# Fitting a minibinder to ribosomal protein uL24

The starting design is a helical minibinder of 84 residues, modelled against large ribosomal subunit protein uL24 from the TACK group of archaea. All structures and binding effects here are computational predictions, not experimental measurements.

Target sequence: MGRGDGSGQGRALSAHLSDELSSEYGIRSLRVRVGDVVKVMRGSYKGVEGRVLRVYPKEGRLAIEGLNRQNSRGESVPIKVHASKVMLIRLNLEDKLRREKLESLKSRASGTGEGETHG

Starting binder: QRELEELERFLRKDLDEEELRLYFENRDIFEDIRRKYGLSYVDVEDIVKGFLTLAQGRPLNLADPEIKRAALEVYRLARERAAQ

This is the structural model for those sequences.
Amino acid sequence: MGRGDGSGQGRALSAHLSDELSSEYGIRSLRVRVGDVVKVMRGSYKGVEGRVLRVYPKEGRLAIEGLNRQNSRGESVPIKVHASKVMLIRLNLEDKLRREKLESLKSRASGTGEGETHG
Amino acid sequence: QRELEELERFLRKDLDEEELRLYFENRDIFEDIRRKYGLSYVDVEDIVKGFLTLAQGRPLNLADPEIKRAALEVYRLARERAAQ
């Protein structure tokens, strides 16, 4: 078993960035982290905004603050929303490595060399 | 196939025993409705939750009218089957 090393490789979960964030960082999607703020864009909870409380990479889903349902026993359980249905609207920058990567992307996106090729 | 297998793997982790029983008893109806409306299995996940809400006697408060319609239709068909 040499492929499941426990690092989470191949289990990353990404979501689309808002237009504002996409313009800022020059990318269209990003790996979701706990503490990011998302907006649900379609489905049962369309329009809800909230902080990501947990990521379930194997299932492609995430739990959003304040989104719970009751199961048949009356217990409150988190609603797990598929990442394809959400949009990242604010990023958690507490992780230094993530922050450094995002700042690098931001510098590249604000660079202005894009008009140099005339093909 | 793979998308259905992934959905059901998720449902086994997310639903309790009674909810799973209701899903599997009506699995054919969910598939019929999926095909009828050309829906993805991600959409079916929402329809299952809507169906379970209705089966638990709770009002269905969904923002997406297509998902709401599909969930109501599955529920109606499931009730008709049970009444026979």

The binder's first helix sets Phe10 against target Glu59, Arg61 and Lys80. Binder Asp14 and Glu19 pair with target Arg69, while binder Asp16 holds target Ser72. On the binder's third helix, Val42 rests against target His82 and Lys85, and nearby acidic side chains meet target Arg42, Arg61 and Lys85. Each trial makes its replacements in the running best, initially this design.

## Trial 1

Q: Are phenylalanine 10 to tyrosine and lysine 13 to glutamine a predicted gain, loss or neutral change for binding?

A: A loss. Tyr10 still lies against target Arg61 and Lys80 but leaves Glu59, and Gln13 gives up the salt bridge to that glutamate. A new bridge from binder Glu66 to target Arg42 apparently cannot compensate.

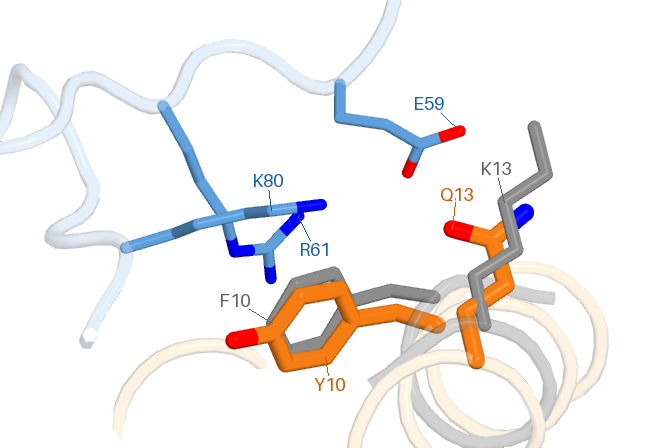
Phenylalanine 10 to tyrosine and lysine 13 to glutamine near target Glu59, Arg61 and Lys80, with old side chains gray, new ones orange and target residues blue. Each close-up shows one of several predicted models, with close polar atoms joined by dashes; some don't hold up in repeat predictions, and the text doesn't count them.

## Trial 2

Q: What affinity change is expected from glutamate 19 to lysine with lysine 49 to arginine?

A: A decrease. Glu19 bridged to target Arg69 and touched Asn71 and Ser72, while Lys49 lay beside Arg69. Neither new side chain keeps a steady contact, plausibly because the target's arginine repels positive charge.

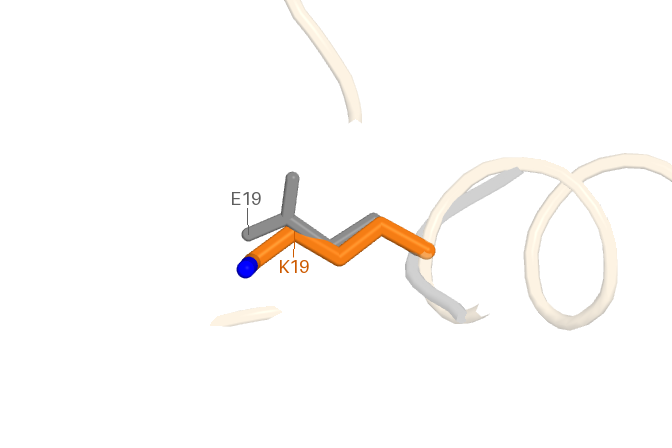
Glutamate 19 to lysine, with the old binder laid onto the new pose and no target residue near enough to draw.

## Trial 3

Q: If I order valine 42 to isoleucine with alanine 63 to asparagine, should I expect better or worse binding than the running best?

A: Better, by prediction, and both carry forward. Ile42 keeps valine's contacts with target His82 and Lys85. Where Ala63 only grazed a target loop, Asn63 hydrogen-bonds to the backbone of its Ser44 and Lys46. That is the likelier source of the gain, though neither replacement is tested alone.

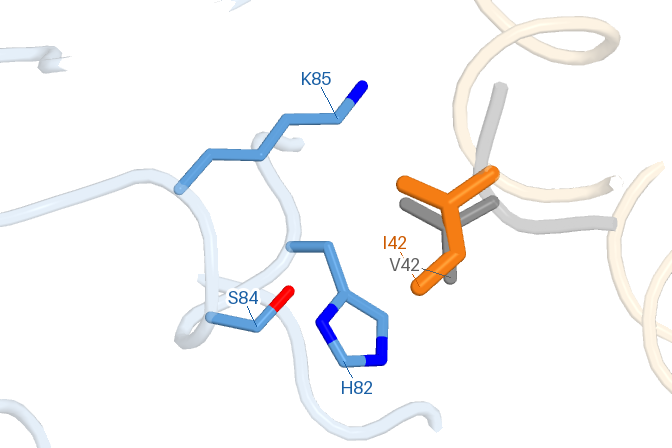
Valine 42 to isoleucine beside target His82, Ser84 and Lys85.

## Trial 4

Q: Do aspartate 14 to tryptophan and isoleucine 42 to threonine make the modelled association less stable?

A: Yes, much less, and no reliable pose emerges. Tryptophan cannot reproduce aspartate's salt bridge to target Arg69, and threonine brings a polar group to the nonpolar contact with target His82. Either could be responsible.

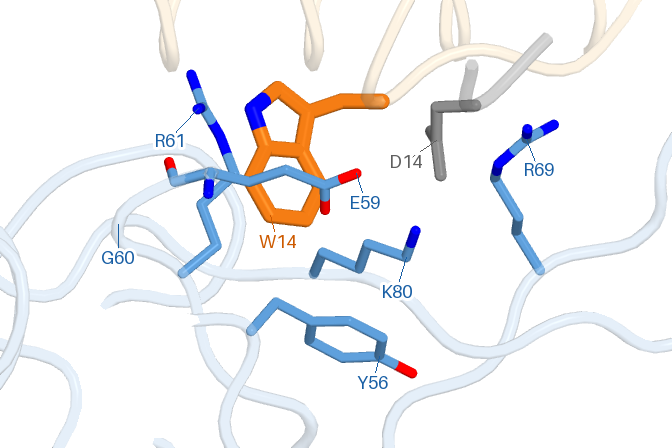
Aspartate 14 to tryptophan, laid onto the earlier pose near target Arg61, Arg69 and Lys80.

## Trial 5

Q: Gain, loss or neutral: what is predicted for aspartate 46 to alanine with asparagine 63 to histidine?

A: A large loss, leaving the binder's placement uncertain. Alanine removes the charge that paired with target Lys85, and histidine's ring may not fit where Asn63 bonded to the target backbone.

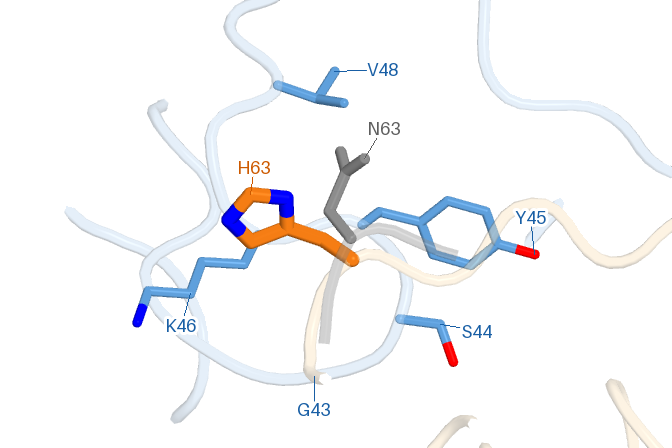
Asparagine 63 to histidine, laid onto the earlier pose near target Ser44, Tyr45 and Lys46.

## Trial 6

Q: How is affinity expected to respond to aspartate 16 to tyrosine with isoleucine 42 to tyrosine?

A: It falls sharply, with no trustworthy pose. Asp16 had hydrogen-bonded to target Ser72, and Ile42 had nestled against target His82 and Lys85. A large ring may crowd either site.

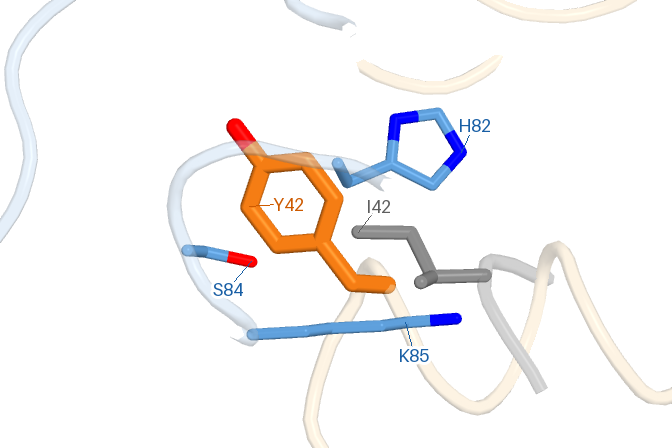
Isoleucine 42 to tyrosine beside target His82, Ser84 and Lys85.

## Trial 7

Q: Suppose I order isoleucine 42 to glutamate with arginine 58 to glutamine. Is predicted binding better or worse?

A: Worse. Glu42 stays against target Lys85 but forms no salt bridge and loses His82. The shorter Gln58, in a binder loop, gives up arginine's hydrogen bond to target Gln70. Binder Asp14 also loses its bridge to target Arg69.

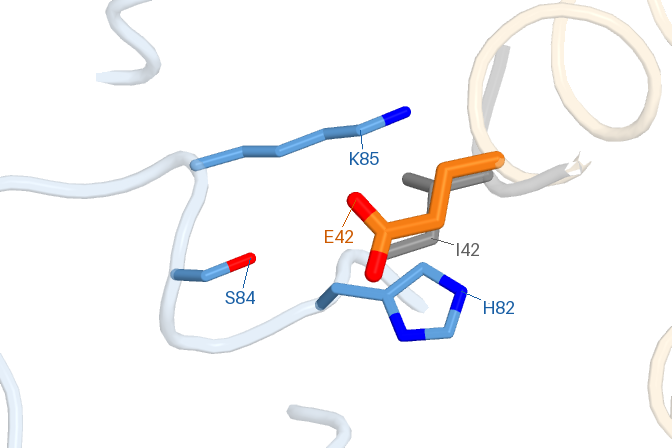
Isoleucine 42 to glutamate beside target His82, Ser84 and Lys85.

## Trial 8

Q: Is the computed complex less stable with lysine 13 to serine and lysine 49 to glutamate?

A: No, it is more stable, and both carry forward. Lys13 had drifted almost clear of target Glu59, whereas Ser13 hydrogen-bonds to it. Glu49 hydrogen-bonds to target Tyr45 and removes a positive charge beside target Arg69, probably easing repulsion.

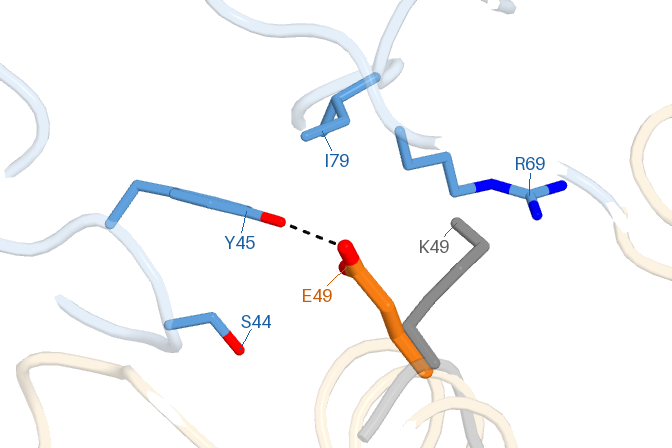
Lysine 49 to glutamate among target Ser44, Tyr45, Arg69 and Ile79.

## Trial 9

Q: Do serine 13 to leucine and aspartate 64 to serine count as a predicted gain, a loss or neither?

A: Neither, so the running best stays. Leu13 leans on target Glu59 instead of hydrogen-bonding to it, suggesting that bond is dispensable. Binder position 64 only brushes target Gly43 either way.

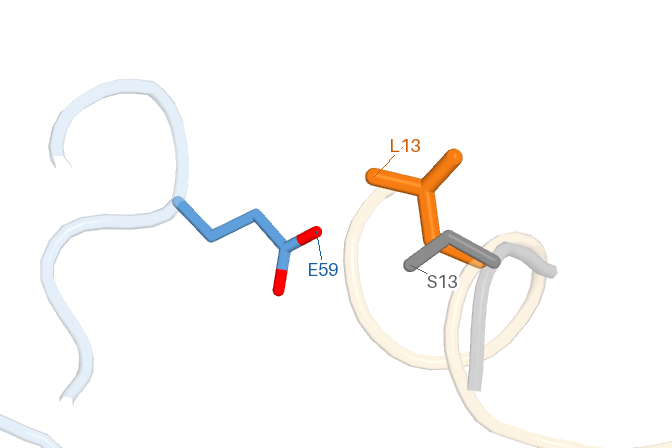
Serine 13 to leucine beside target Glu59.

## Trial 10

Q: What is the expected effect on affinity of glutamate 19 to lysine with isoleucine 67 to proline?

A: A large decrease, with no dependable pose. Lysine reverses the charge facing target Arg69. Ile67 hardly reached target Ser44, but proline may distort the binder's fourth helix.

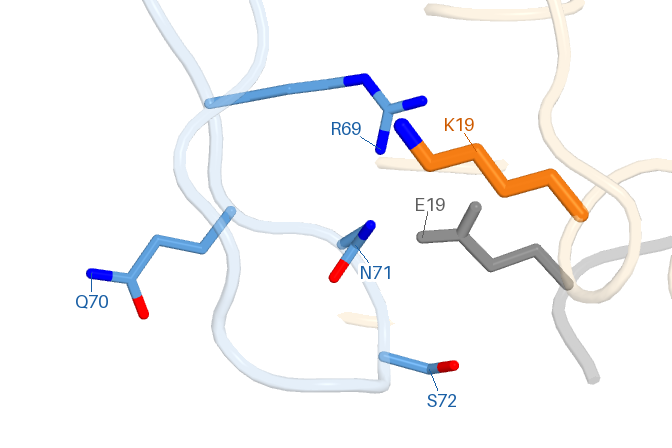
Glutamate 19 to lysine, laid onto the earlier pose near target Arg69, Asn71 and Ser72.

## Trial 11

Q: I am considering serine 13 to valine with glutamate 19 to lysine. Is that predicted to bind better or worse?

A: Far worse, and the pose is unresolved. Valine cannot keep serine's hydrogen bond to target Glu59, but leucine was tolerated there. Suspicion therefore falls on Lys19, which has now accompanied losses with three different partners.

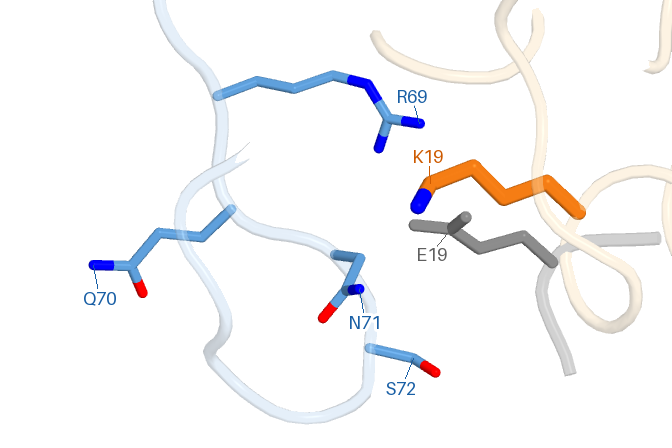
Glutamate 19 to lysine, laid onto the earlier pose near target Arg69, Gln70, Asn71 and Ser72.

## Trial 12

Q: Do glutamate 18 to asparagine and asparagine 63 to serine destabilize the modelled association?

A: Yes. Asn18, on the binder's second helix, turns a simple contact with target Ser72 into a hydrogen bond. Ser63 keeps the bond to target Lys46 but loses the backbone pairing with Ser44, which may matter more.

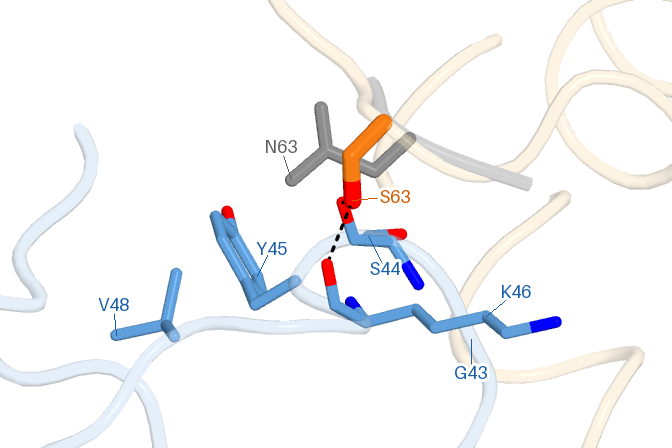
Asparagine 63 to serine near target Ser44, Tyr45 and Lys46.

## Trial 13

Q: Which predicted label fits isoleucine 42 to leucine with leucine 72 to glutamate: gain, loss or neutral?

A: Gain, and both carry forward. Leu42 stays against target His82 and, though no longer pressed against Lys85, restores a backbone hydrogen bond to it that had lapsed. Binder position 72 makes no lasting contact before or after, so contacts cannot explain any part it plays.

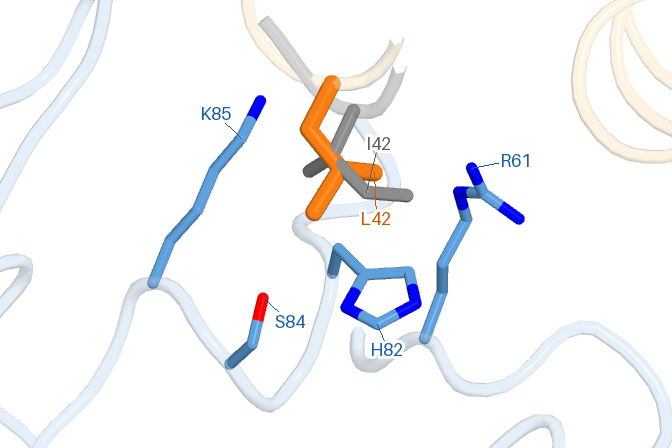
Isoleucine 42 to leucine near target Arg61, His82 and Lys85.

## Trial 14

Q: What change in affinity is expected from aspartate 14 to tyrosine with glutamate 45 to glutamine?

A: An increase, and both carry forward. Salt bridges go at both positions, but Tyr14 lies against target Arg69, Ile79 and Lys80, hydrogen-bonding to Arg69 and the Lys80 backbone. Gln45 bonds to that backbone too, and to target Arg61. Close fit seems to outweigh charge here, even though binder Glu49 loses target Tyr45.

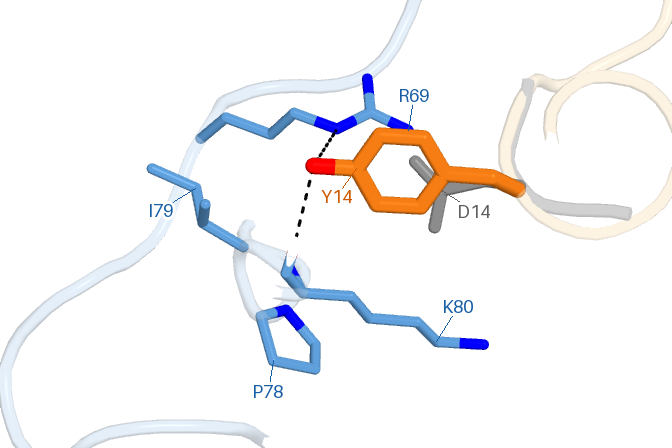
Aspartate 14 to tyrosine among target Arg69, Pro78, Ile79 and Lys80.

## Trial 15

Q: Would an order for phenylalanine 10 to leucine with leucine 42 to phenylalanine bring better or worse predicted binding?

A: Far worse, with no credible pose. Leucine may cover target Glu59, Arg61 and Lys80 less well than Phe10 did. Phe42, like tyrosine earlier, may be too bulky beside target His82.

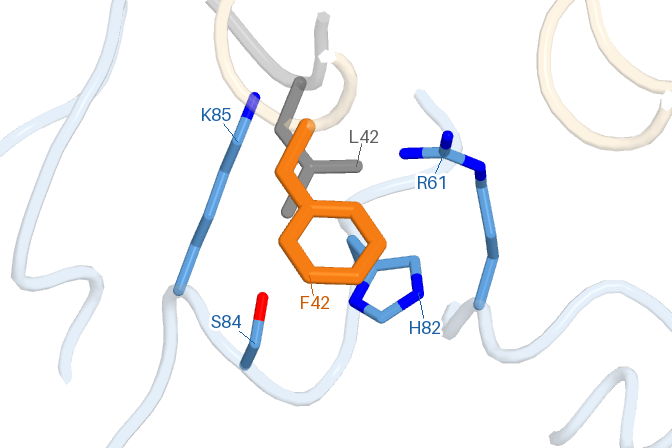
Leucine 42 to phenylalanine near target Arg61, His82 and Lys85.

## Trial 16

Q: Does the computed association become less stable with leucine 15 to tryptophan and arginine 58 to serine?

A: Yes, markedly. Trp15, like leucine, scarcely meets target Arg69, and the short Ser58 loses target Gln70. Hydrogen bonds from binder Ser13, Gln56 and Asn63 to target Glu59, Gln70 and Ser44 also go, suggesting a wider shift.

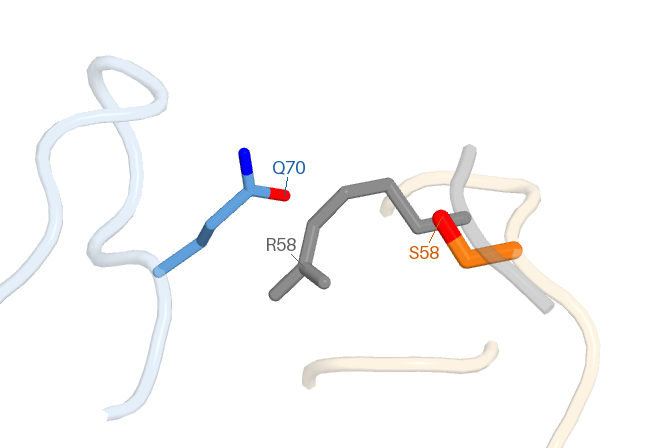
Arginine 58 to serine near target Gln70.

## Trial 17

Q: Are aspartate 16 to leucine and glutamate 18 to leucine predicted to be a gain, a loss or neutral?

A: A large loss, and the binder cannot be placed with confidence. Both original residues met target Ser72, and leucine side chains offer no hydrogen bonds to this polar loop.

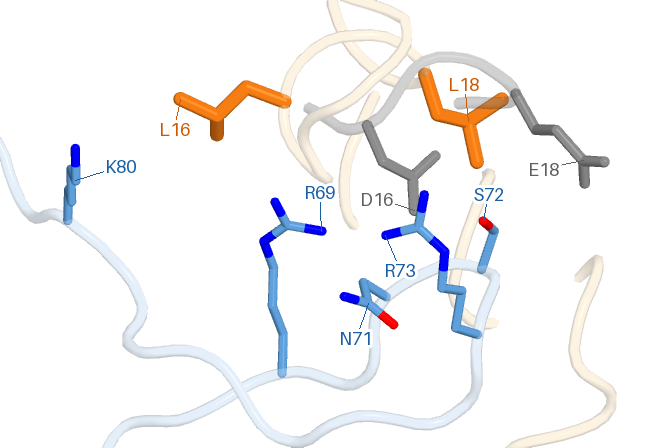
Aspartate 16 to leucine and glutamate 18 to leucine, laid onto the earlier pose near target Asn71, Ser72 and Arg73.

## Trial 18

Q: What affinity change should we expect from aspartate 16 to glutamate with glutamate 18 to asparagine?

A: None to speak of, so the running best stays. Glu16 keeps a hydrogen bond to target Ser72 and reaches Arg73 for a salt bridge, while Asn18 nearly leaves Ser72. The new bridge may be offset as binder Asp43 loses target Arg42 and binder Tyr14 loses its bond to target Lys80.

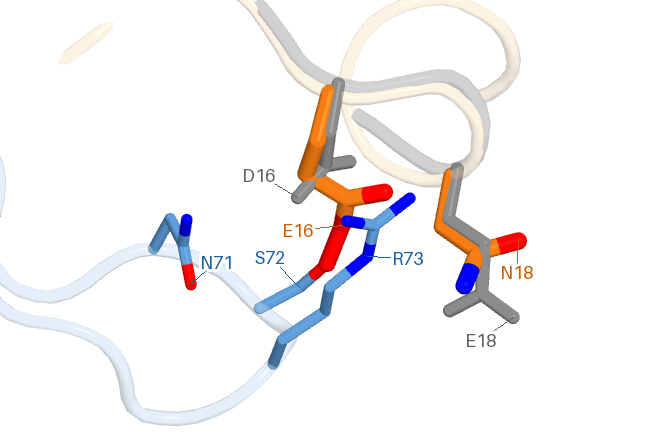
Aspartate 16 to glutamate and glutamate 18 to asparagine near target Asn71, Ser72 and Arg73.

## What this target wants

The best design overall comes from trial 14 and carries Ser13, Tyr14, Leu42, Gln45, Glu49, Asn63 and Glu72. It is predicted to bind far better than the start, with a confidently modelled interface.

Final binder: QRELEELERFLRSYLDEEELRLYFENRDIFEDIRRKYGLSYLDVQDIVEGFLTLAQGRPLNLNDPEIKRAAEEVYRLARERAAQ

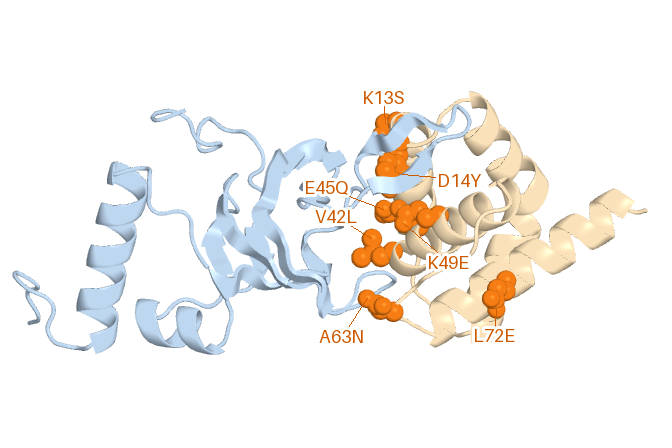
The final complex, with the target pale blue, the binder pale orange and side chains that differ from the start as orange spheres.

Because replacements came in pairs, preferences at single positions are inferences. Around target Arg61, Arg69 and Lys80, the predictions favor the binder's aromatic Phe10 and Tyr14, with polar Gln45 alongside. They favor acidic binder residues at 19, 43 and 46, facing target Arg69, Arg42 and Lys85 respectively, and at 16, facing target Ser72. Binder position 42 suits a medium aliphatic side chain, especially leucine, against target His82. Binder position 63 suits asparagine for bonding to the target backbone at Ser44 and Lys46, and the long Arg58 reaches target Gln70.

In the binder, the predictions weigh against positive charge at 19 or 49, aromatic or polar side chains at 42, hydrophobic ones at 16, and shortening Arg58.